The target is a dCMP deaminase family protein from a Neisseriaceae bacterium.

Target sequence: MEYQQKWDQRLLDMAQFVSGWSKDPSTQVGAVIVDEDNRIVSVGYNGFAKKVKDCKNRLNNRDIKYKMIVHGEINAILFANKSTKGCTLYTYPFMPCSNCAPIIINSGIKRVVSYLDNNPRWTESFKLSTEQFSEAEVELILVERKKS

Starting nanobody, numbered sequentially along the chain: QVQLQESGGGLVQAGGSLRLSCAASERTSSVLAVGWFRQGPGKEREFAAAIDFVFDFTYYADSVKGRFTISRDNDKNTVYLQMNSLKPDDTAVYYCAAAKYFSTRGYSLEEAYDYWGQGTQVTVSS

Co-folded model of the target and the binder:
Amino acid sequence: MEYQQKWDQRLLDMAQFVSGWSKDPSTQVGAVIVDEDNRIVSVGYNGFAKKVKDCKNRLNNRDIKYKMIVHGEINAILFANKSTKGCTLYTYPFMPCSNCAPIIINSGIKRVVSYLDNNPRWTESFKLSTEQFSEAEVELILVERKKS
Amino acid sequence: QVQLQESGGGLVQAGGSLRLSCAASERTSSVLAVGWFRQGPGKEREFAAAIDFVFDFTYYADSVKGRFTISRDNDKNTVYLQMNSLKPDDTAVYYCAAAKYFSTRGYSLEEAYDYWGQGTQVTVSS
Repeated sequence: MEYQQKWDQRLLDMAQFVSGWSKDPSTQVGAVIVDEDNRIVSVGYNGFAKKVKDCKNRLNNRDIKYKMIVHGEINAILFANKSTKGCTLYTYPFMPCSNCAPIIINSGIKRVVSYLDNNPRWTESFKLSTEQFSEAEVELILVERKKS
Repeated sequence: QVQLQESGGGLVQAGGSLRLSCAASERTSSVLAVGWFRQGPGKEREFAAAIDFVFDFTYYADSVKGRFTISRDNDKNTVYLQMNSLKPDDTAVYYCAAAKYFSTRGYSLEEAYDYWGQGTQVTVSS
């Protein structure tokens, strides 16, 4: 437990770093996928699909953005060069939403690690994600952010 | 730093009920789950029930499912274990434990818990 907790923190820090690559003006999401040996399989961040124009009028229009954006964890799965079966997914700044959870499950990811988030806007989505992960035997781990 | 105190143990006849309490010495935002473990005479300590403080999901060992209910009171910083339909096999020392992080699968593992109480004896007579 203590050994993996140190690696979990390192890889959450990496997910935070990756999140800074997102052009989303409101919520920047980073994702890192590792194998059983903590070797990096893939990274991803939220954005429009490759070659789709991510101009300001689309990114600043919430209705358009929500319909066109690909979530960072989904991009990490899609960009992986090998199977994500048995892998661990790290997401920043918060856990996967209820729409991403079934895709994560079907990718064969066995463990998801994220920071605890108390934003009431997303509580129902995160609760539904947790139920799906639990039923599918995917471990969800939520950690508190360090105070700095 | 978190100190846990169990209470509510005692002697009860089979079929009876008890409610255990687990009180923390102070409120702390660093605790994200509480579990109950028990150790019967001559047995290894085993998981009984847990509650997470993130979504209030509850978890139960198969041996207690349907008879035990875990709950909490955030205002009093206290977790309860309501034990109904008690059997002689439920005789054990009951320990509460607290974890600093949330895990949907680690809740039954003793190593997932960072703080432990002293235990309270429950004895179920036939």

All structures and outcomes here are computed, not measured in an assay.

## Variant 1

Do the binder substitutions S29D in CDR1 and T104L and R105K in CDR3 leave predicted binding unchanged?

Result: No, it rises sharply, making this the running best. L104 keeps threonine's backbone pairing with target L140 and adds packing against target T130, F133, S134 and L140, plausibly filling a largely nonpolar patch between helix and strand. K105 adds hydrogen bonds to the target's E137 backbone and E139. D29, like serine, only grazes target E144. No substitution can be credited alone.

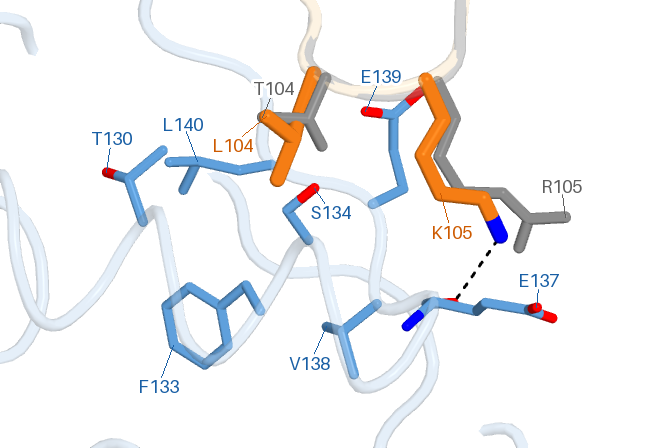
T104L and R105K near target T130, F133, S134 and E137 to L140, with old side chains gray, new ones orange and target residues blue. The close-ups each come from a single predicted structure, whose polar contacts are dashed; only those that persist from model to model count as bonds in the text.

## Variant 2

Do Y101P and L104F, both in CDR3, leave the binder's predicted affinity intact?

Result: No, it drops steeply. No reliable pose emerges, so the new contacts are unknown. Proline removes the ring resting on target Q5 and V143 and constrains the backbone, while phenylalanine may be too bulky for leucine's place.

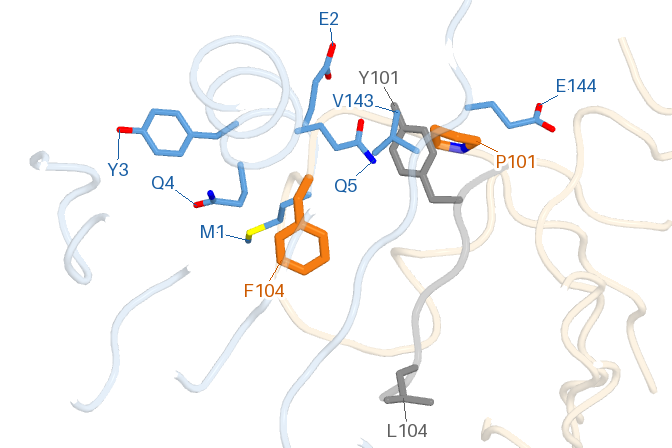
L104F and Y101P laid onto the earlier design's pose, with target M1 to Q5, V143 and E144.

## Variant 3

For predicted binding, is F55M in CDR2 with Y101N and L104M an improvement or a regression over the running best?

Result: A large regression, with no dependable placement. Binder F55 had lain against the target helix at F126, K127 and T130. Losing two aromatic rings and leucine's branched shape together could weaken packing in several places.

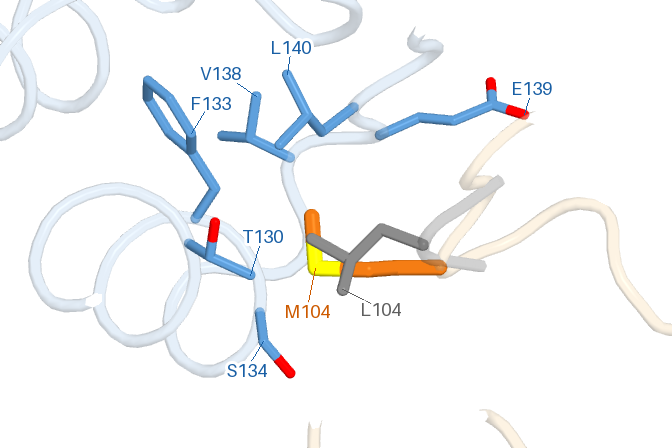
L104M with target T130, F133, S134 and V138 to L140.

## Variant 4

Does K105R leave predicted binding unchanged?

Result: No, it goes up, and this becomes the running best. Arginine gives up lysine's hydrogen bond to the target's E137 backbone but packs along V138 as well as E137 and E139. Binder Y101 also reaches target I141. Both side chains are positive, so arginine's broader shape probably matters. This reversal suggests that the earlier gain came from T104L, S29D or both.

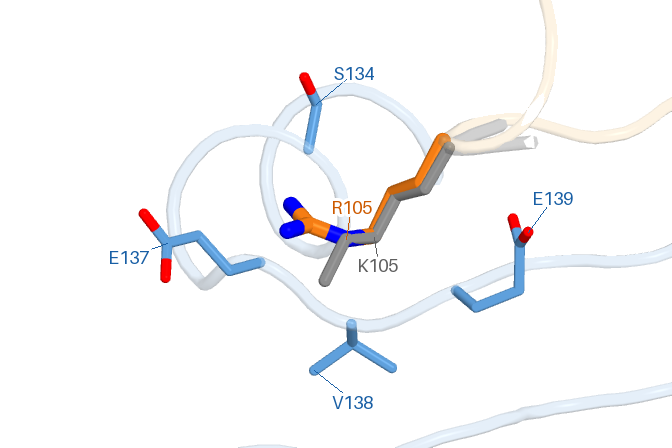
K105R with target S134, E137, V138 and E139.

## Variant 5

Do F57N in CDR2 and L104Y preserve predicted affinity?

Result: No, it falls greatly, and the pose is uncertain. Asparagine removes the ring lying against target T130, while tyrosine may crowd the patch that leucine occupies. Either could be responsible.

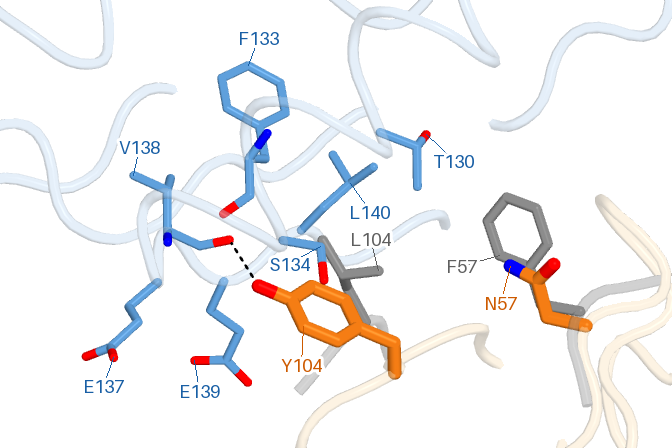
L104Y and F57N with target T130, F133, S134 and E137 to L140.

## Variant 6

Is S103L with G106K, both in CDR3, a predicted improvement or a regression?

Result: A large regression. L103 packs on target I141 but loses serine's hydrogen bond to target E139, and the backbone of binder L104 loses its bond to E139 too. K106 forms a salt bridge with that glutamate, which glycine only brushed. The charge pair apparently cannot make up for the lost bonds or glycine's flexibility.

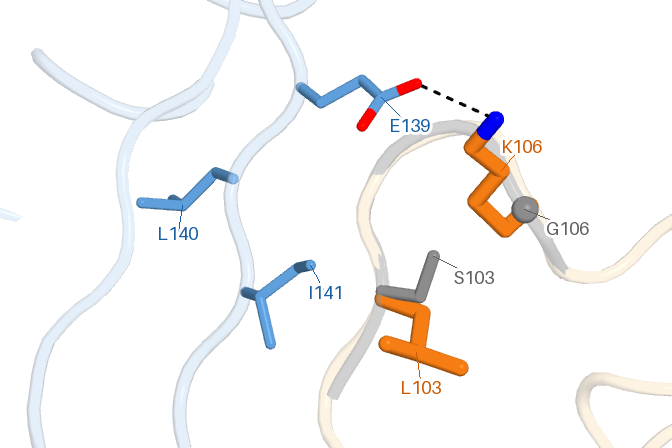
S103L and G106K with target E139, L140 and I141.

## Variant 7

Do L32F in CDR1, Y101W and L104F leave predicted binding unchanged?

Result: No, it goes far down, without a trustworthy pose. Binder L32 had touched target L116 and E144, and Y101 had touched target Q5, I141 and V143. All three substitutions enlarge side chains already in contact, so crowding is plausible.

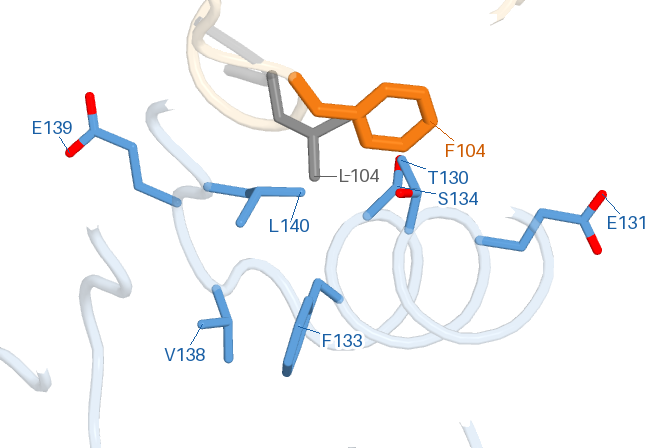
L104F with target T130, E131, F133, S134 and V138 to L140.

## Variant 8

Do G106Y and E111V in CDR3 leave predicted affinity intact?

Result: No, it drops greatly. Y106 packs against target E139 where glycine hardly reached it, and V111 touches target M1 as glutamate did. These contacts do not explain the loss. The loop may need glycine's flexibility, though position 106 has changed only alongside another substitution.

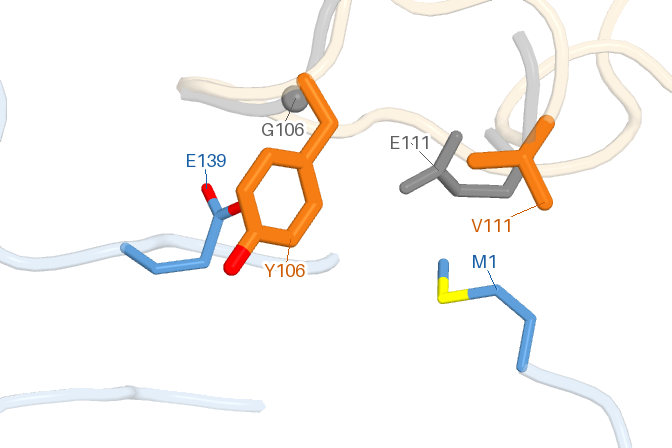
E111V and G106Y with target M1 and E139.

## Variant 9

For predicted binding, does L104V improve on the running best or fall behind it?

Result: It falls far behind. Valine keeps the backbone hydrogen bonds to target E139 and L140 and still touches T130, S134 and L140, but no longer reaches F133. Binder Y101 also leaves target I141, and new contacts from binder F57 and F102 do not compensate. This single substitution suggests that leucine's reach matters as well as its nonpolar character.

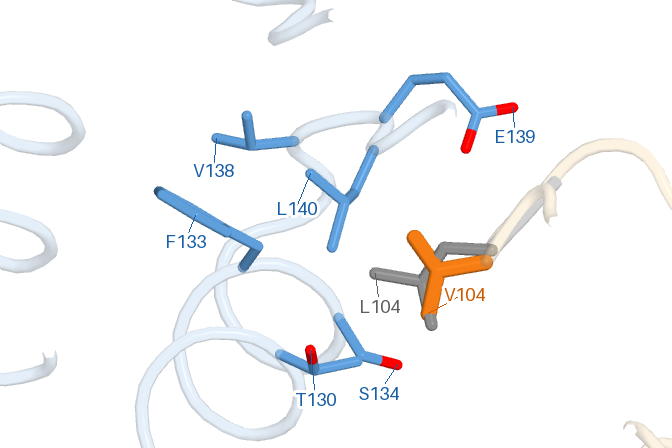
L104V with target T130, F133, S134 and V138 to L140.

## Variant 10

Does V54T in CDR2 leave predicted binding unchanged?

Result: No, it goes down. Threonine touches target L116 as valine did, but swaps a methyl for a hydroxyl, probably a poorer match for that nonpolar neighbor. Binder F55 also trades target K127 for W122, and binder R105 loses target V138.

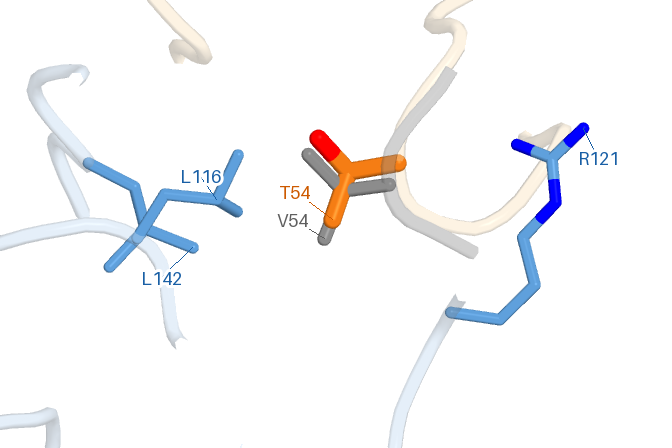
V54T with target L116, R121 and L142.

## Variant 11

Do F102V and L104S in CDR3 preserve predicted affinity?

Result: No, it falls steeply, and the binder cannot be placed reliably. Its F102 had packed on target L140 and L142 while pairing with the L142 backbone. Shrinking both side chains probably strips much of the nonpolar cover from this strand.

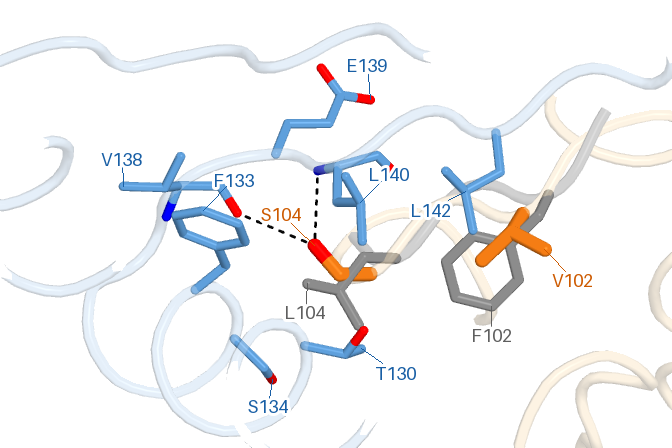
L104S and F102V with target T130, F133, S134, V138 to L140 and L142.

## Variant 12

Is Y101I with A112T, both in CDR3, a predicted improvement or a regression?

Result: An improvement, and the new running best. I101 keeps tyrosine's contact with target V143 but gives up Q5 and I141. T112, like alanine, only skims target M1, and binder F57 regains target K127. A compact, branched residue may suit the strand, but the contacts do not clearly explain the gain, and neither substitution is isolated.

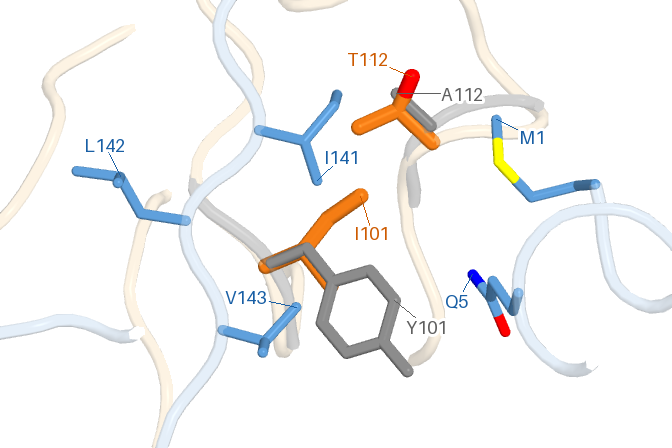
Y101I and A112T with target M1, Q5 and I141 to V143.

## Variant 13

Do F55Y, F102R and T112N leave predicted binding unchanged?

Result: No, it drops greatly, leaving no credible pose. Tyrosine adds a hydroxyl to the ring facing target F126, K127 and T130, and arginine puts a charge where phenylalanine met target L140 and L142. Either could be costly, while binder position 112 had little contact to lose.

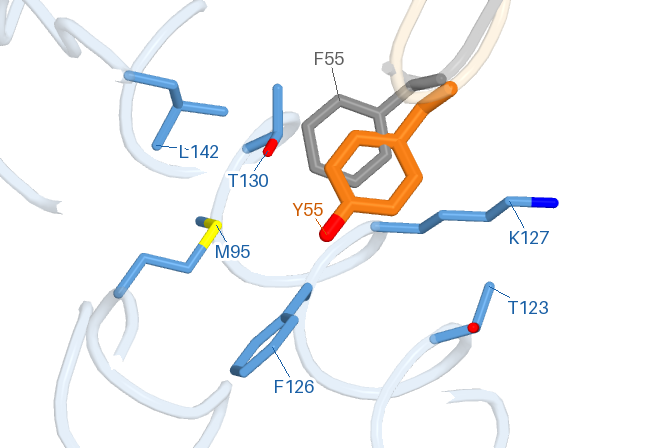
F55Y with target M95, T123, F126, K127, T130 and L142.

## Variant 14

Does F102K leave predicted affinity intact?

Result: No, it falls sharply, and no convincing pose remains. This substitution alone replaces the ring against target L140 and L142 with a flexible, charged chain. The site appears to want a large nonpolar group, consistent with the variants carrying valine or arginine here.

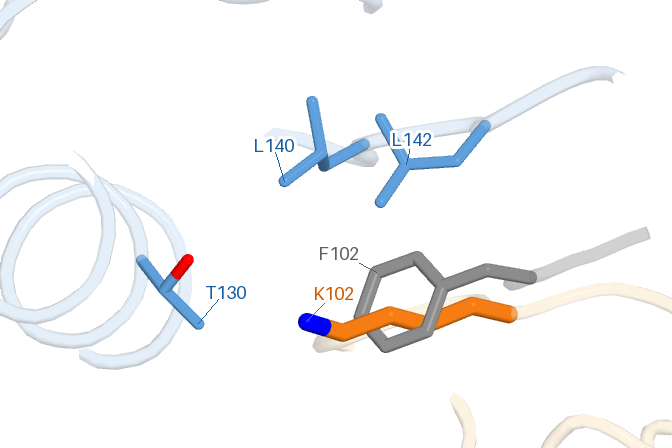
F102K with target T130, L140 and L142.

## Variant 15

For predicted binding, is I101L with R105K and T112L an improvement or a regression?

Result: A regression. L101 adds target I141 to its V143 contact, and L112 still only grazes target M1. K105 bonds to the target's E137 backbone but loses packing on E137 and V138, while binder S30 loses its hydrogen bond to target E144. Lysine may contribute to the decline, since it trailed arginine when compared alone.

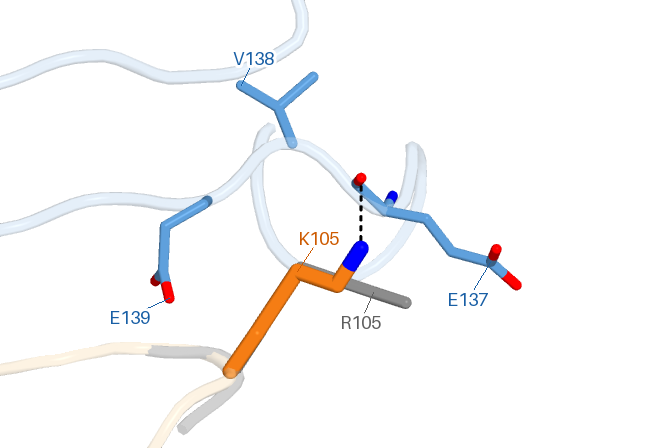
R105K with target E137, V138 and E139.

## What this target wants

The best design overall is variant 12, which carries S29D, Y101I, T104L and A112T and is predicted to bind far better than the start.

Final sequence: QVQLQESGGGLVQAGGSLRLSCAASERTDSVLAVGWFRQGPGKEREFAAAIDFVFDFTYYADSVKGRFTISRDNDKNTVYLQMNSLKPDDTAVYYCAAAKIFSLRGYSLEETYDYWGQGTQVTVSS

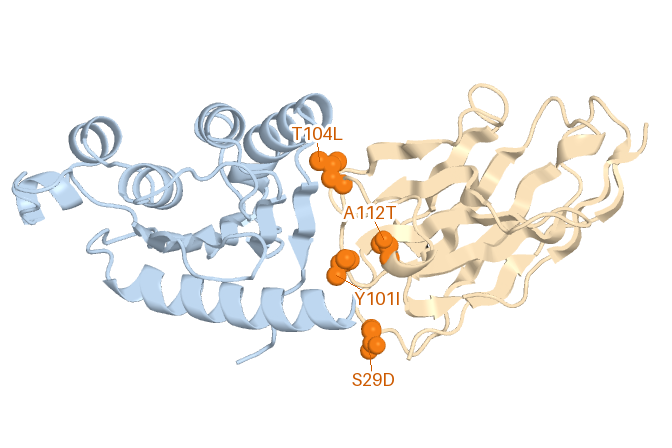
The whole final complex, with the target pale blue, the binder pale orange and side chains that differ from the start as orange spheres.

The predictions favor a CDR3 that pairs its backbone with target L140 and L142 and covers them with nonpolar side chains. Single substitutions support binder F102 over lysine, L104 over valine, which misses target F133, and R105 over lysine along target E137 to E139. In CDR2, they support nonpolar V54 over threonine beside target L116.

With less certainty, the predictions favor keeping binder F55 and F57 against the target helix around K127 and T130, I101 against target V143, S103 bonded to target E139, and glycine at binder position 106. They disfavor charge at position 102 and shortening at 104. Variants with aromatics or methionine at 104, or bulk at 106, also fare poorly, though always alongside other substitutions.